User: The target is 16S rRNA (guanine(966)-N(2))-methyltransferase RsmD, from the Bacteroidota/Chlorobiota group.

Target sequence: MGTRATASLRIIAGTFKGKSIPAATSQNVRPTSDRTKEAIFSYLDARYVWDGHTVLDLFAGTGNLGLEALSRGVSSVDFVEAETDVVKRLYSTCHTFGIESQVRIHNVDVATFLEQCSQAFDFILADPPYDWPLIPELPSIILDGNLLLDGGTFILEHDRRHSFDEHPQCVRSKPYGRTIVSIFEP

Starting minibinder: DLPELAVEKYKENPDKAIPFTNKDGTEEVMVAVTPEGEDDPYYVQFNPENPDTYSIFTKDPELLEEKQ

Predicted structure:
């Protein structure tokens, strides 16, 4: 079933298509599947031209979502990651990809970052640990905090312990295996 | 040596640095430096306005301990 090593994540499309994203080896770590990642970015691609848009990757981890966005042509990504060792690996990955001029890294927990952030973004992507305690409030924190630019989109990965079908700003919520992707617009 | 090289690299091309925000909200930059004769980079984190204080790391902490 699960293995001791997580397979290397890879960029699906764009400038870095096929490039491996280094990931920590761990059994049963919840990887964002290629299927889930493709669903997220297909949704955005159908609605937006990538150039000129800015991204916030709130639970950066390996950088899987934010790096894909850069590969597809967004102008910049802000990564938020609380764990210093993860930040160090993420920095090494960004250097290997040669994308330093398009990246900013925030070594801070997400709740603190959101309280302090005065910048707005075109896309906000969040793949929190499924037991992160503020998942139910996160869409409202984002949308009420004016963190999305006009016409922007917030995308949240979560599991079935949460439902946002009745959230007034949730425009789409679909399962992809054990992961649910919920999409919010201001 | 490494901090001096990182500061020089940053002055020559600031776009090769990643802006970095620490947990306490202070802002620094991260710059990759590969010394002559070495294959792997070191990453130097420093405040451009006060480069006398810095941190150095690698993707493999064991390599850093061996080199120091």
């Amino acid at each position: 079933m699960g293995t001791r090593a997580t397979a290397s994540l890879r960029i699906i499309a764009g400038t870095f298509k096929g490039k491996s994203i280094p990931a920590a080896t761990s059994q049963n770590v919840r990887p964002t599947s290629d299927r889930t990642k493709e669903a997220i970015f297909s949704y955005l691609d159908a609605r937006y031209v990538w150039d000129g848009h800015t991204v916030l990757d709130l639970f950066a981890g390996t950088g899987n979502l934010g790096l894909e966005a850069l590969s597809r042509g967004v102008s910049s990504v802000d990564f938020v990651e609380a764990e210093t060792d993860v930040v160090k690996r993420l920095y090494s990955t960004c250097h290997t990809f040669g994308i330093e001029s398009q990246v900013r890294i925030h070594n801070v927990d997400v709740a603190t970052f959101l309280e302090q952030c005065s910048q707005a973004f075109d896309f906000i992507l969040a793949d929190p640990p499924y037991d992160w305690p503020l998942i139910p409030e996160l869409p409202s924190i984002i949308l009420d905090g004016n963190l999305l630019l006009d016409g922007g989109t917030f995308i949240l990965e979560h599991d079935r312990r949460h439902s946002f079908d009745e959230h007034p700003q949730c425009v789409r919520s679909k399962p992809y295996g054990r992961t649910i992707v919920s999409i919010f617009e201001p | 040596d490494l901090p001096e090289l990182a500061v020089e690299k940053y002055k020559e091309n600031p776009d090769k640095a990643i802006p970095f925000t620490n947990k306490d909200g202070t802002e620094e930059v991260m710059v990759a430096v590969t010394p002559e004769g070495e294959d792997d980079p070191y990453y130097v984190q420093f405040n451009p306005e006060n480069p006398d204080t810095y941190s150095i790391f690698t993707k493999d902490p064991e390599l850093l301990e061996e080199k120091q």

Reply: All structures and binding effects here are predicted by computation rather than measured.

User: The first design is A17G+F20I+F57Y. Binder A17 grazes target E100, F20 rests against target V87, I105 and N107, and F57 against target K88 and Y91. True or false: these edits are predicted to favor binding.

Reply: False; they are predicted to disfavor it strongly. No reliable pose emerges, and no single edit can be blamed. The start remains the best design so far.

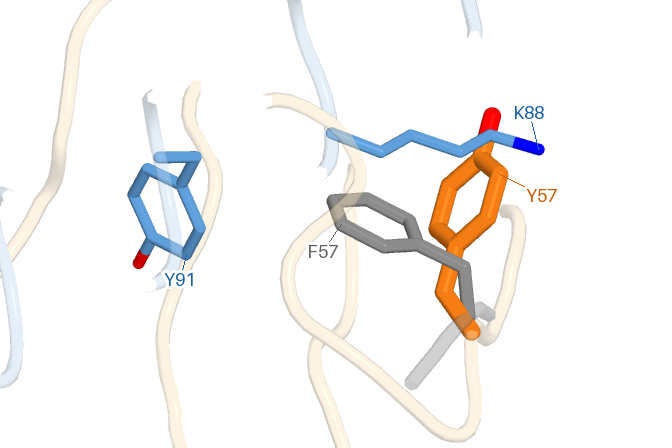
F57Y overlaid on the earlier pose near target K88 and Y91, with the old side chain gray, the new one orange and target residues blue. Dashes in these pictures mark polar contacts in a single prediction; a bond that most other predictions lack is treated as absent in the text.

User: Binder V31 hydrogen-bonds through its backbone to target Y91. What happens to affinity with V31Y?

Reply: Predicted affinity falls, so V31 stays. The binder cannot be placed with confidence; perhaps tyrosine is too bulky for this spot in its second strand.

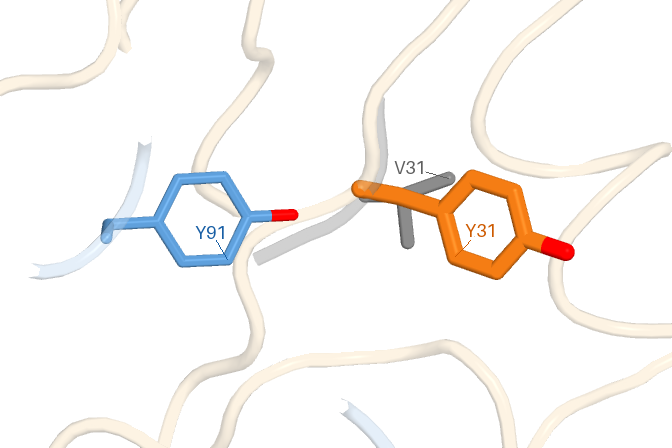
V31Y overlaid on the earlier pose beside target Y91.

User: I18, in the binder's first strand, nestles among target Y91, E100, V103 and I105. What happens to binding with I18F?

Reply: It is expected to deteriorate, so I18 stays. The new contacts are uncertain, but a rigid ring may overfill this largely hydrophobic patch.

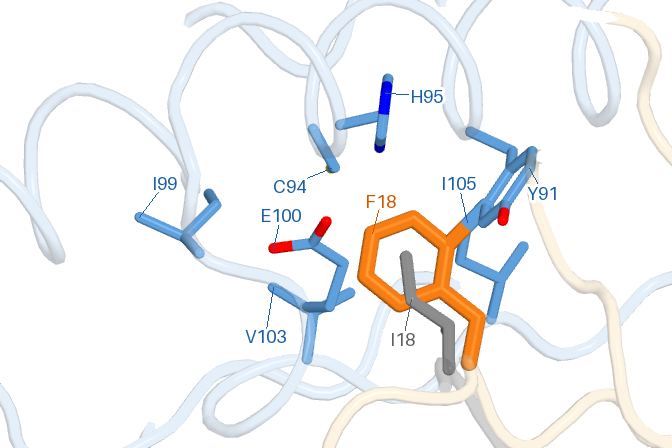
I18F among target Y91, E100, V103 and I105.

User: Binder loop residue K23 hydrogen-bonds to the backbone of target A82 and lies against target N107, pairing backbones with it. True or false: K23H would favor binding.

Reply: False; predicted binding is far weaker, and K23 stays. There is no dependable pose, though histidine plausibly lacks lysine's reach toward target A82.

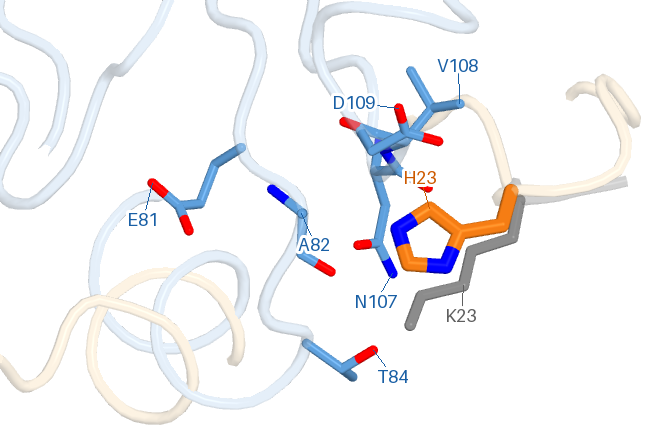
K23H overlaid on the earlier pose near target A82, T84 and N107.

User: Binder loop residue P61 has no consistent target contact. What does P61V do to affinity?

Reply: Predicted affinity rises sharply, making this the best design so far. V61 meets K88 and R89 on the target helix, and binder Q45 gains a hydrogen bond to that lysine. Valine probably covers the hydrocarbon stems of those charged residues, outweighing the loss of binder F20's contact with target N107 and binder V31's bond to target Y91.

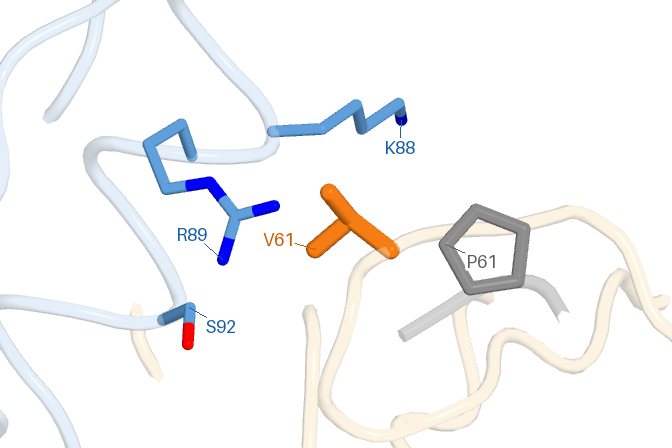
P61V near target K88, R89 and S92, with the old binder overlaid on the new pose.

User: With V61 carried forward, binder A17 still only brushes target E100. How does binding respond to A17T?

Reply: It is predicted to deteriorate greatly, so A17 stays. Threonine brushes the same glutamate, while binder D15 stops packing against target S101. A branched side chain may distort this loop, but the contacts hardly explain so large an effect.

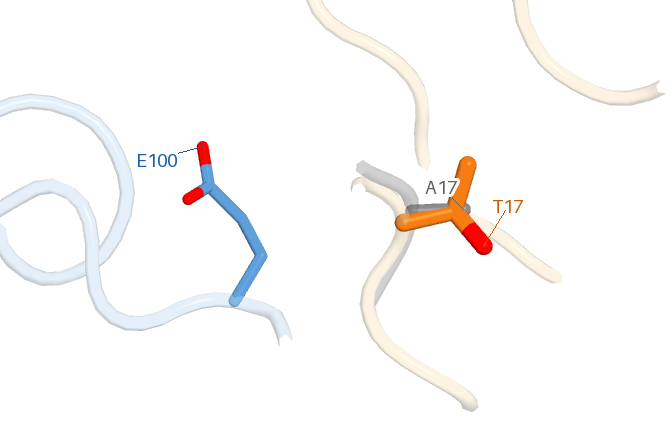
A17T beside target E100.

User: Binder I18 touches target Y91, E100, V103 and I105, F20 now touches target Y91 and I105, and A32 target H95. True or false: I18L+F20V+A32Y would favor binding.

Reply: False; modelled binding is much worse, and all are discarded. L18 trades target V103 for C94, V20 keeps only target Y91, and Y32 still meets target H95. Binder D15 also lets go of target S101. The first strand may fit less snugly, though the edits' effects cannot be separated.

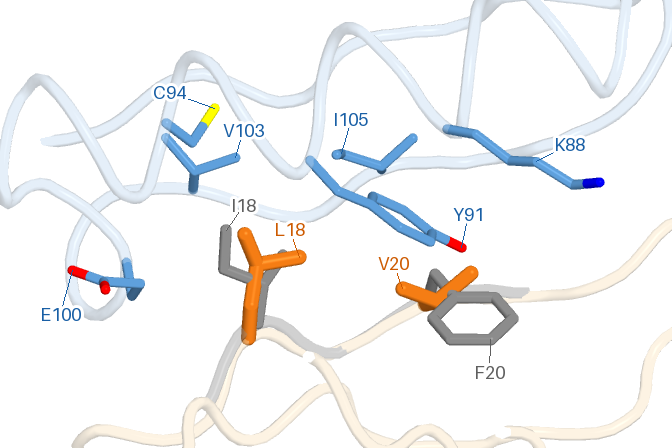
I18L+F20V near target Y91, C94, V103 and I105.

User: Binder D15 touches target S101 and shares a backbone hydrogen bond with it, K16 skims target E100, and T53 has no lasting contact. What happens to affinity with D15A+K16R+T53V?

Reply: Computed affinity holds about steady, and the edits are not kept. A15 loses the packing but retains the bond, R16 skims the same glutamate, and V53 gains no partner. These side chains seem to contribute little directly.

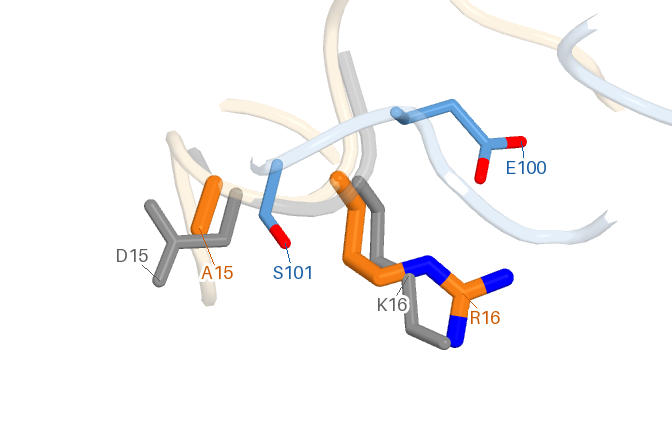
D15A+K16R near target E100 and S101.

User: What happens to binding when that same D15, with its packing and bond to target S101, undergoes D15I?

Reply: Predicted binding deteriorates, so D15 stays. Isoleucine touches the serine but loses the backbone bond, suggesting that the bond matters more than the packing.

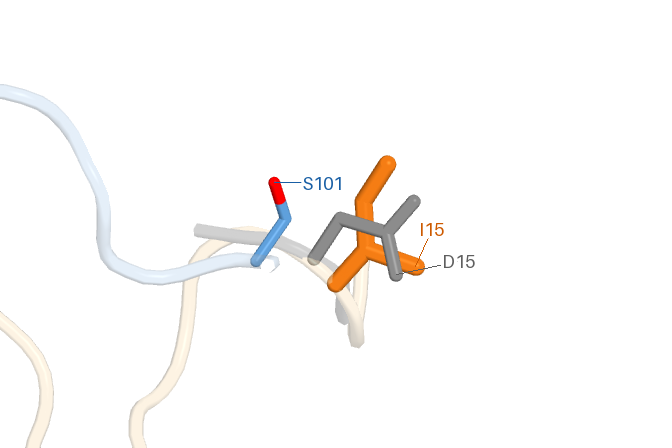
D15I beside target S101.

User: Binder I18 still sits among target Y91, E100, V103 and I105. True or false: I18V would favor binding.

Reply: True, by prediction, and this becomes the best design so far. Valine keeps all those partners, and binder F20 regains target N107. Being smaller but still branched near the backbone, valine may let the strand settle closer.

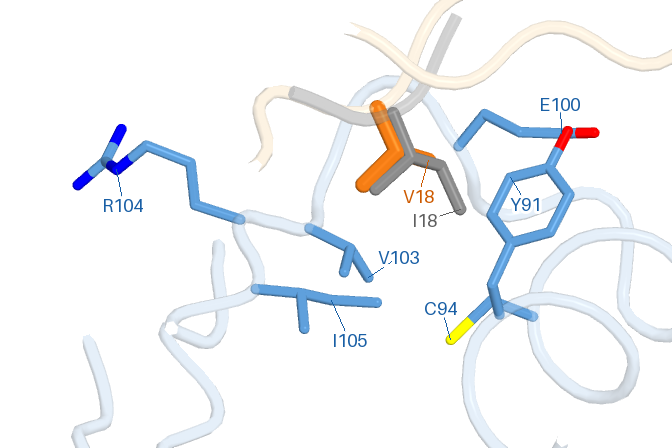
I18V among target Y91, E100, V103 and I105.

User: With I18V+P61V in place, binder F57 leans on target K88. What happens to affinity when F57M is introduced?

Reply: Predicted affinity falls steeply, so F57 stays. Methionine touches the same lysine, so the contacts alone give no explanation. A flat ring may support lysine's long stem better than a flexible chain does.

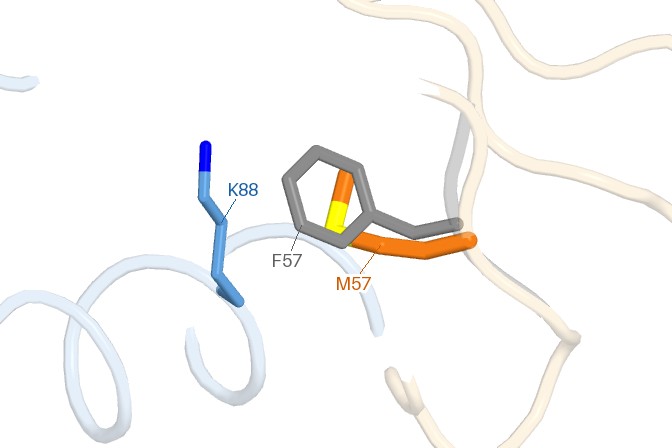
F57M beside target K88.

User: Binder D15 now has only its backbone bond to target S101. What happens to binding with D15T?

Reply: It is expected to stay level, and D15 is retained. Threonine preserves the bond, which again appears more important than aspartate's charge.

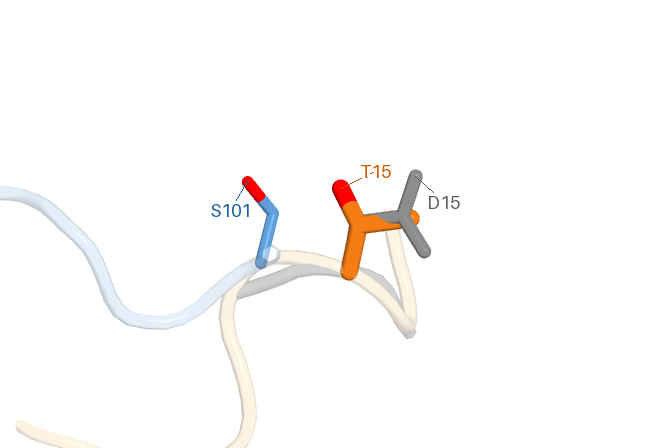
D15T beside target S101.

User: Binder K16 grazes target E100, F20 contacts target V87, I105 and N107, and F57 target K88. True or false: K16R+F20I+F57Y would favor binding.

Reply: True; predicted binding improves, giving a new best design so far. R16 grazes target E100, I20 keeps only target I105, and Y57 holds a ring against target K88. These contacts do not explain the gain, and no edit earns individual credit. F20I+F57Y also appears in the much poorer first design, so its effect may depend on the surrounding sequence.

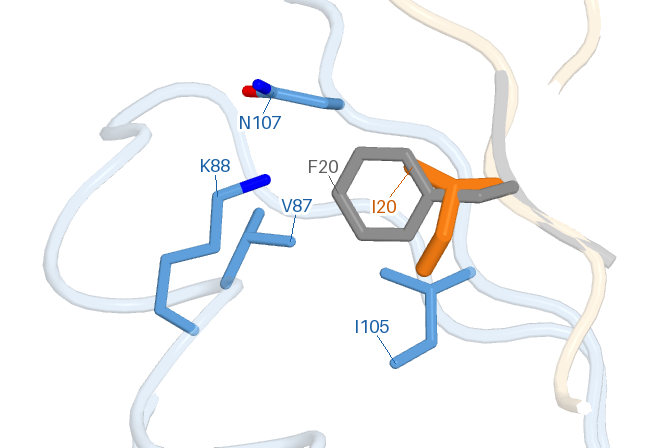
F20I near target V87, K88, I105 and N107.

User: Building on that, binder A17 brushes target E100, V18 touches target Y91, E100, V103 and I105, and A32 meets target H95 while its backbone bonds to target Y91. What does A17G+V18I+A32S do to affinity?

Reply: Modelled affinity holds about steady, so none is kept. Those contacts persist, I18 adds target C94, and S32 adds a hydrogen bond to target H95, but binder T21 loses its bond to target H106. Gains and losses may cancel.

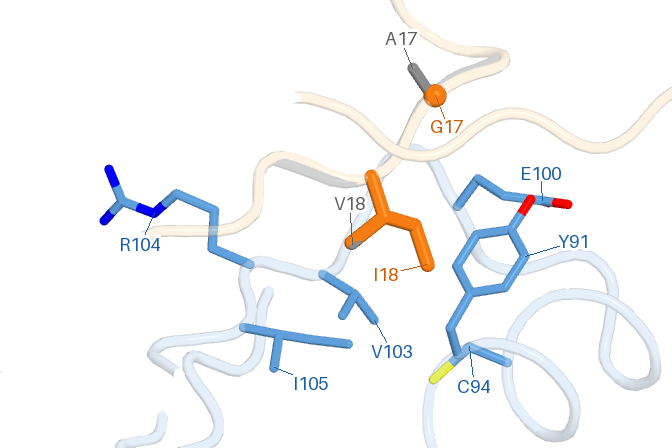
A17G+V18I near target Y91, C94, E100 and I105.

User: Binder N22 only just reaches target N107. What happens to binding when the binder carries N22S?

Reply: It is predicted to stay level, and N22 remains. Serine makes similarly faint contact, suggesting a peripheral side chain. Binder I20 loses target I105 and binder T21 its bond to target H106, without evident cost.

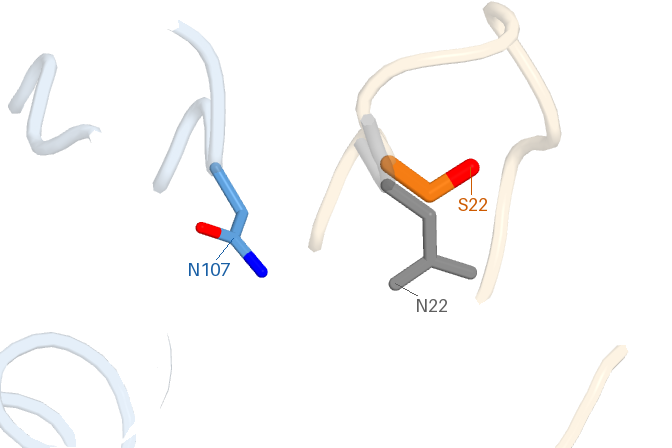
N22S beside target N107.

User: Which design is best overall?

Reply: It is K16R+I18V+F20I+F57Y+P61V, which has a confidently modelled interface and is predicted to bind far better than the start.

Its sequence: DLPELAVEKYKENPDRAVPITNKDGTEEVMVAVTPEGEDDPYYVQFNPENPDTYSIYTKDVELLEEKQ

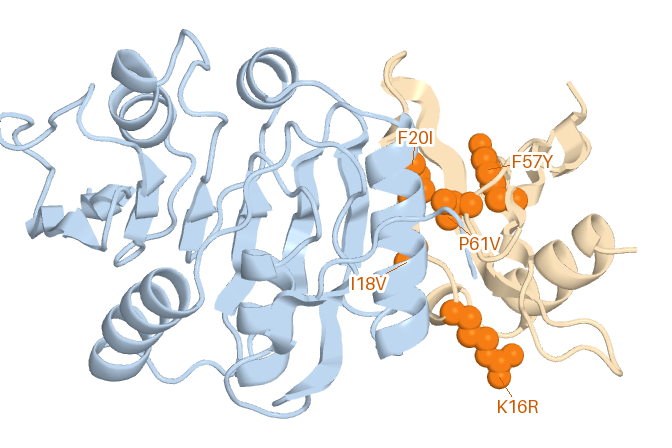
The whole final complex, with the target pale blue, the binder pale orange and side chains that differ from the start as orange spheres.

User: What does this target want from a binder?

Reply: The predictions favor backbone pairing with the target's strand, from binder P19, T21 and K23 to target I105 and N107, plus a backbone bond from binder position 15 to target S101. They prefer a compact, branched hydrophobe at binder position 18, where valine fits among target Y91, V103 and I105, and lysine over histidine at 23.

Along the target helix, they favor valine at binder position 61 against target K88 and R89, the largest single-edit gain, and an aromatic ring at 57. Binder M30, A32, Y43 and Q45 complete the cover of target K88, Y91, S92 and H95, though none is varied alone.

They argue against large aromatics at binder positions 18 and 31, isoleucine at 15, threonine at 17 and methionine at 57. Extra contacts alone do not ensure better predicted binding; side-chain shape and context seem to matter more.